# Side-chain replacements in a minibinder for pyridoxamine 5'-phosphate oxidase

The target is pyridoxamine 5'-phosphate oxidase from the Terrabacteria group, possibly a single domain of the protein.

Target sequence: MADAGKARDPETRASRPHMKGYGVPQVLEGILPWEWARERLSKSHNYWLMTVRPDCAPHAMPVWGIWLDEAWYCATEARSRKARNLAKNPTCVVCTENADEAVILEGVARLLAASEIPRQAYADYQTKYGWELGSTEGSVLFEVRPRLVFAMPEEEFPKGVTRWNFA

Starting binder, 86 residues: SELDKVMDRLMKVLGDEGGYYKMSKEERKAFLRKKLANKEIAEQVKAIMMQALKELPADELDGAEARFNIFREVYQEQKEARAAAQ

Here is the predicted structure of the unmutated complex.
Amino acid sequence: MADAGKARDPETRASRPHMKGYGVPQVLEGILPWEWARERLSKSHNYWLMTVRPDCAPHAMPVWGIWLDEAWYCATEARSRKARNLAKNPTCVVCTENADEAVILEGVARLLAASEIPRQAYADYQTKYGWELGSTEGSVLFEVRPRLVFAMPEEEFPKGVTRWNFA
Amino acid sequence: SELDKVMDRLMKVLGDEGGYYKMSKEERKAFLRKKLANKEIAEQVKAIMMQALKELPADELDGAEARFNIFREVYQEQKEARAAAQ
């Protein structure tokens, strides 16, 4: 039972981002524990969702979402720019709202049927926002699993700057 | 814009006489708590938003979702408060 906790422990995948000129140490002393990032991904009320337009220009919008287990969940109108962007290019970035303690998630969106969303995600969304995830009639639901997560804390800069690789 | 027209309708239902957009976020929440405590008003506001999401031009939907979130949040807060008061 070695188990899933150790084998999938993000802290064993922690490293320094490649940020020449910012003074980020190469040694791992001072990196943040994964719980620091997970807590902020869970607690953020709003998130910034960045998507790629068909002409490769960026699009950014504040959205509601929840972090559950190792994934982020959101719903949006299917006709919206962000939903159409994700349908064509599922690569996206999700940032927590507090830039002083920024957590930056680079991942891939997966559009899901309502039955594919964990029951707990519906419960958590209802608890967090008082609204049913995906209840608007034209909505699409999606999951974002991280490939990389960065922590950029102002207070612990630069020693606290941390990257977690989930790819 | 069509979203501006929707916002104007919401402000009329809420009885706002032009002060809402001068309010801070905290003042907007307090204003909405007061107005959406009334179930009839709250349900009108919800209906306007839901219909707007169906009818607004596609290029206004991202903005609509963003602007509606505070209304949705306070709507649910007040709905729960009414249920708790029985």
């Amino acid at each position: 039972m070695a188990d899933a906790g150790k084998a999938r422990d993000p802290e064993t995948r922690a490293s320094r981002p490649h940020m020449k000129g910012y003074g980020v140490p190469q040694v791992l002393e001072g990196i943040l524990p994964w719980e620091w990032a997970r807590e902020r991904l869970s607690k953020s009320h709003n998130y910034w969702l960045m998507t790629v337009r068909p002409d490769c220009a960026p699009h950014a919008m504040p959205v509601w979402g929840i972090w559950l287990d190792e994934a982020w969940y959101c719903a949006t109108e299917a006709r919206s720019r962000k939903a159409r962007n994700l349908a064509k290019n599922p690569t996206c970035v999700v940032c927590t709202e507090n830039a002083d303690e920024a957590v930056i998630l680079e991942g891939v969106a997966r559009l899901l049927a309502a039955s594919e969303i964990p029951r707990q995600a519906y419960a958590d969304y209802q608890t967090k926002y008082g609204w049913e995830l995906g209840s608007t009639e034209g909505s699409v639901l999606f999951e974002v699993r991280p490939r990389l997560v960065f922590a950029m804390p102002e207070e612990e800069f630069p020693k606290g700057v941390t990257r977690w690789n989930f790819a | 814009s069509e979203l501006d027209k929707v916002m104007d309708r919401l402000m009329k239902v809420l009885g706002d006489e032009g002060g809402y957009y001068k309010m801070s976020k905290e003042e907007r929440k307090a204003f909405l708590r007061k107005k959406l405590a009334n179930k009839e008003i709250a349900e009108q506001v919800k209906a306007i938003m839901m219909q707007a999401l169906k009818e607004l031009p596609a290029d206004e939907l991202d903005g609509a979702e963003a602007r509606f979130n505070i209304f949705r949040e306070v709507y649910q807060e007040q709905k729960e408060a009414r249920a708790a008061a029985q």

The target site includes strand residues M61, P62, T76 and E77, loop residues H45, W64, R79, S80, G130, W131 and T136, and helical R81 and K82. The binder faces it with helices 3 and 4.

Nothing here is measured in a lab: structures are predicted, and each effect is judged from the computed interface. Each design is compared with the parent sequence, the best one so far.

## N69W

N69, on binder helix 4, lies against target W64. With tryptophan here, the design ranks far lower. The complex cannot be modelled with confidence, so the new contacts are unknown, though the indole may be too bulky for this spot.

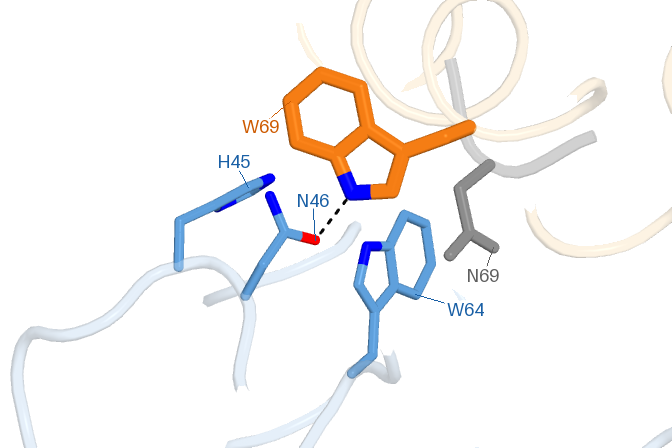
N69W near target H45, N46 and W64, with the old side chain gray, the new one orange and target residues blue. Here and below, any dashes link polar atoms that lie close in one sampled model; the text counts only contacts that most of the models share.

## E73L

Binder E73, also on helix 4, hydrogen-bonds to target H45 and touches W64. Leucine is predicted to destabilize the complex. No reliable binding arrangement emerges, but a hydrocarbon side chain cannot make that hydrogen bond, which is a plausible cause.

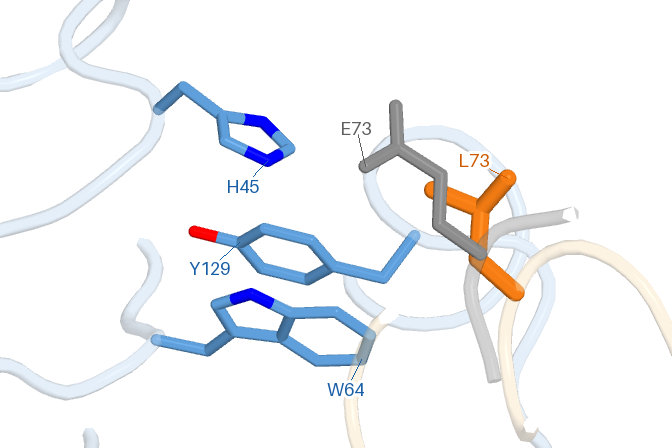
E73L with target H45, W64 and Y129.

## L61F

Early in helix 4, binder L61 nestles against target E77, R79 and S80. Predicted binding is sharply reduced with phenylalanine, and the binder's placement becomes uncertain. Both residues are hydrophobic, so shape is the likely problem: a rigid ring may not fit where branched leucine does.

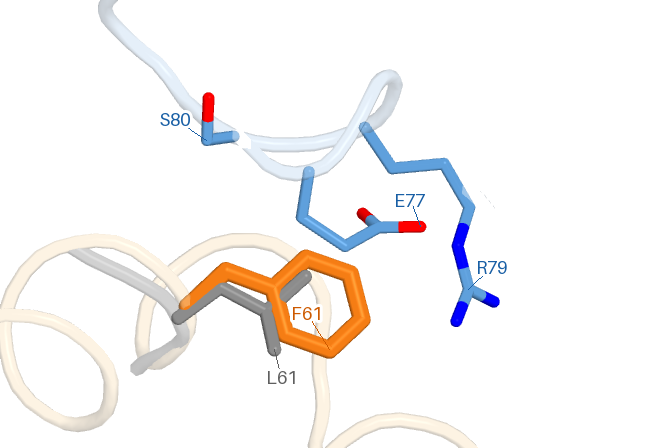
L61F with target E77, R79 and S80.

## Q76G

Binder Q76, farther along helix 4, rests against target G130. The glycine design ranks far higher, although it only grazes G130. Glycine usually costs helix stability, so the gain suggests that glutamine crowds this target loop and that removing it lets the helix settle. Q76G enters the parent sequence.

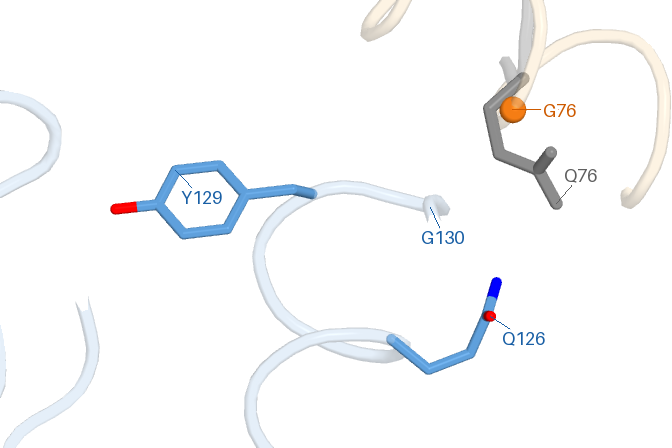
Q76G with target Q126, Y129 and G130.

## A58M

At the start of helix 4, binder A58 lightly brushes target R79, S80 and R84. Methionine leaves predicted binding essentially unchanged. It lies along R79 and R84, while binder M50 loses contact with target T136. Gain and loss may cancel, and alanine stays.

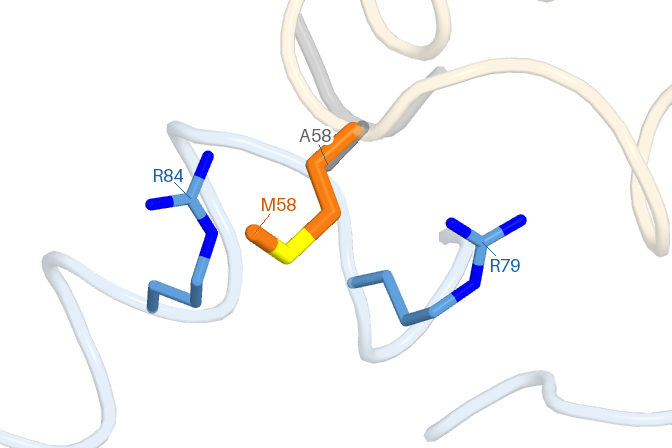
A58M with target R79 and R84.

## A66V

Binder A66, in the middle of helix 4, only just reaches target M61 and P62. Valine is predicted to stabilize the complex. It sits against P62, probably filling a small gap with nonpolar surface suited to the proline ring. The parent sequence now carries Q76G and A66V.

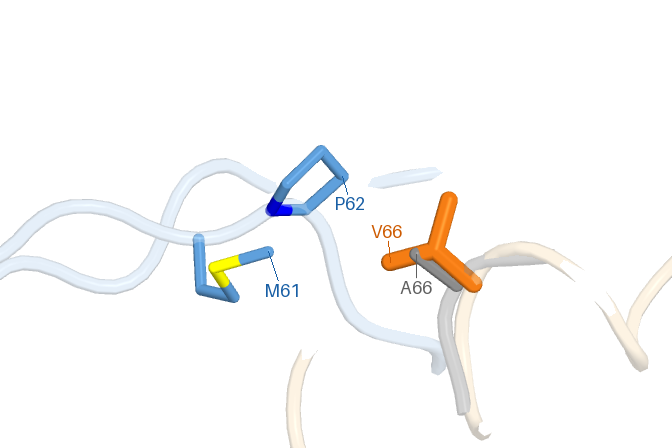
A66V with target M61 and P62.

## M50D

On helix 3, binder M50 contacts target T136. The aspartate design ranks about level with the parent sequence and is not kept. The shorter, charged side chain only skims target W131 and T136, suggesting that methionine's contact contributes little.

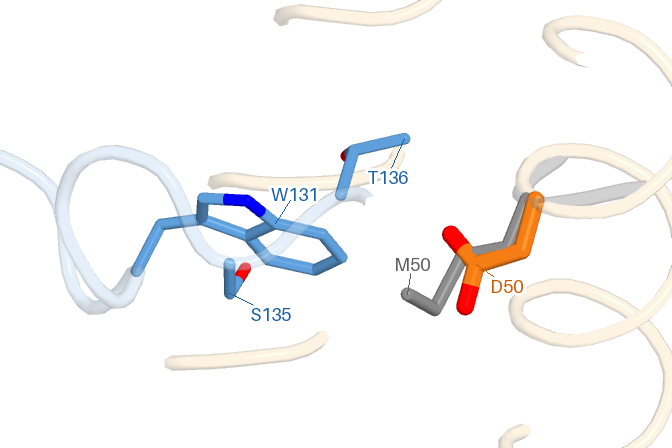
M50D with target W131, S135 and T136.

## A58P

In the current parent sequence, binder A58 sits against target R79. Proline makes no appreciable difference to predicted binding. It keeps that contact, and the first turn of a helix commonly tolerates its ring. Alanine is retained.

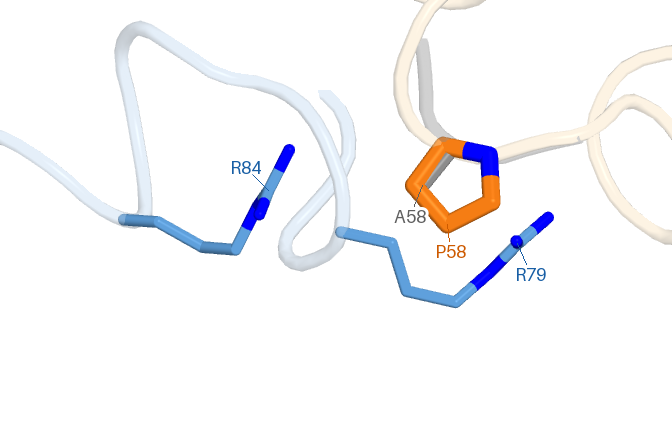
A58P with target R79 and R84.

## N69W with G76 and V66

Binder N69 still touches target W64 in this background. With tryptophan, the design ranks lower. The indole reaches target N46, P62, V63 and W64. Meanwhile, binder D62 gains a hydrogen bond to target H59 but loses its contacts with S80 and R81, including a backbone hydrogen bond. The ring seems to make room at the expense of interactions farther along the helix.

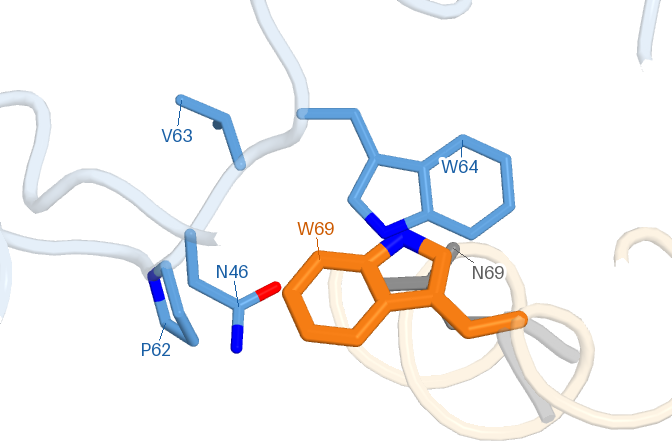
N69W with target N46, P62, V63 and W64.

## L53D

Binder L53, on helix 3, touches target E77 and T136, and its backbone hydrogen-bonds to R79. Aspartate reduces predicted binding. The backbone bond and T136 contact survive, but the E77 contact goes. Binder E65 also loses its packing against target T76 and its hydrogen bond to the E77 backbone. Lost nonpolar packing may be responsible, perhaps compounded by repulsion from E77.

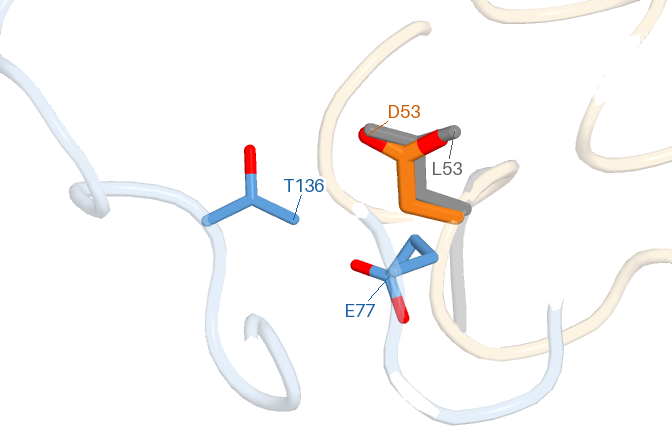
L53D with target E77 and T136.

## M50L

This replacement returns to binder M50 and its contact with target T136. Predicted binding is about the same with leucine, which makes only glancing contact with target W131 and T136. With aspartate also tolerated, the position appears indifferent to polarity. Methionine remains.

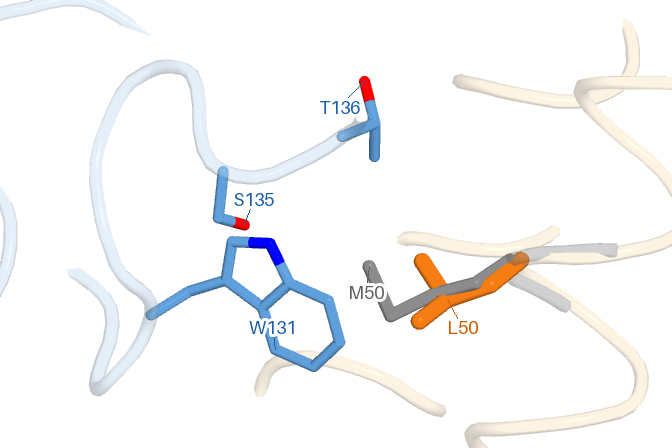
M50L with target W131, S135 and T136.

## E55M

Binder E55, at the end of helix 3, has only a faint contact with target R79. The methionine design ranks alongside the parent sequence and is set aside. Its contact is equally faint, so the glutamate's charge probably does little for the interface.

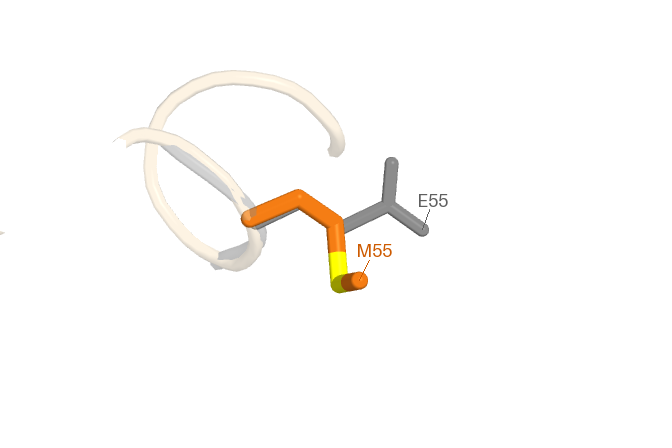
E55M, with no target residue close enough to be drawn.

## R72Q

On helix 4, binder R72 lies against target W64 and W131. Predicted binding holds steady with glutamine. Both tryptophan contacts persist, which suggests that the side chain's packing matters more than its positive charge. Arginine stays.

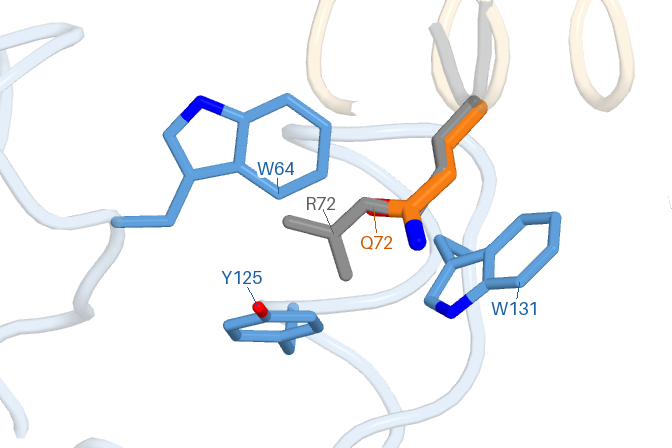
R72Q with target W64, Y125 and W131.

## G76Q

Binder G76 scarcely meets target G130. Restoring glutamine, now with V66 present, is predicted to destabilize the complex greatly. The closer contact with G130 returns, supporting the inference that this side chain obstructs the fit in either background. Glycine stays.

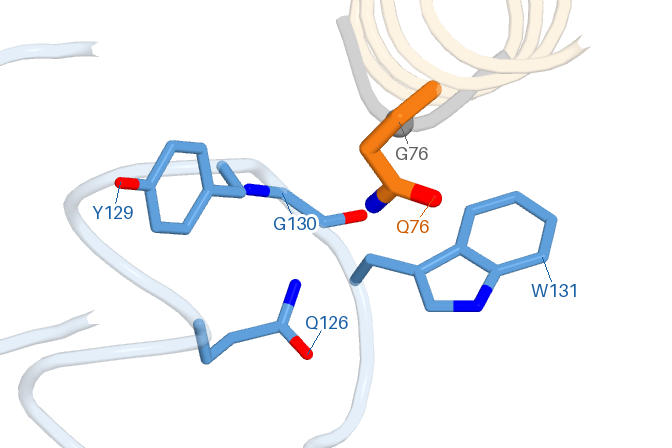
G76Q with target Q126, Y129, G130 and W131.

## E55Y

Binder E55 sits at the fringe of the site, just within reach of target R79. Tyrosine brings no real change in rank and is not adopted. Like methionine, it hardly engages R79, so the position seems too peripheral to benefit from a larger side chain.

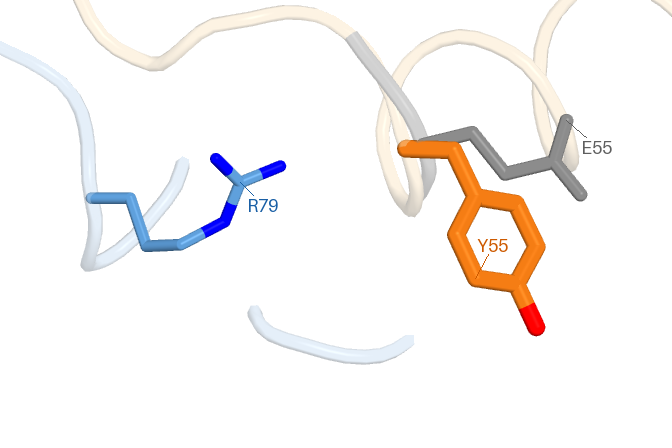
E55Y with target R79.

## L53Q

Binder L53 spans target E77 and T136, with its backbone bonded to R79. The glutamine design ranks lower. As with aspartate, only the T136 contact and backbone bond remain. Binder D62 also loses its contact with target S80 and its hydrogen bond to the K82 backbone. Glutamine is neutral, so repulsion cannot explain both results, and the loss of leucine's nonpolar fit is the likelier shared cause.

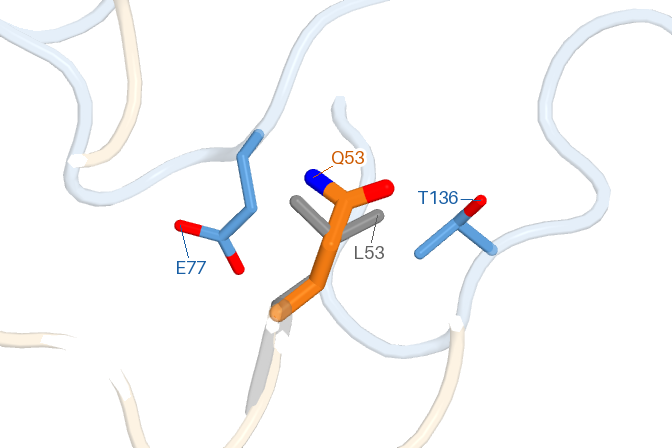
L53Q with target E77 and T136.

## The final design

The best design combines Q76G and A66V. It ranks far higher than the starting binder, and its interface is predicted with confidence.

Final sequence: SELDKVMDRLMKVLGDEGGYYKMSKEERKAFLRKKLANKEIAEQVKAIMMQALKELPADELDGAEVRFNIFREVYGEQKEARAAAQ

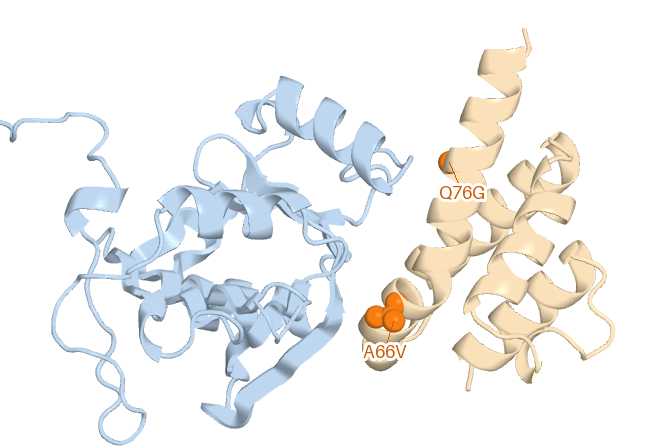
The final complex, with the target pale blue, the binder pale orange and side chains that differ from the start as orange spheres.

## What this target wants

The predictions favor leucine at binder positions 53 and 61, against the target's E77–S80 stretch, and a hydrogen-bonding glutamate at 73, facing H45. They also favor a small hydrophobic side chain at 66, where valine meets target P62, and clearance at 76, where glycine faces target G130.

Binder D62 and E65 form a modelled polar core, with salt bridges to target K82 and hydrogen bonds to target T76 and nearby backbone. Neither is replaced here, but several lower-ranking designs disturb their contacts. Binder K46, M49, R72 and Y75 surround target W131, and binder positions 50, 55, 58 and 72 tolerate the replacements tried.

The predictions argue against aspartate or glutamine at 53, phenylalanine at 61, tryptophan in place of the compact asparagine at 69, leucine at 73 and glutamine at 76. On this surface, they favor a close fit that preserves the polar core over simply adding contacts.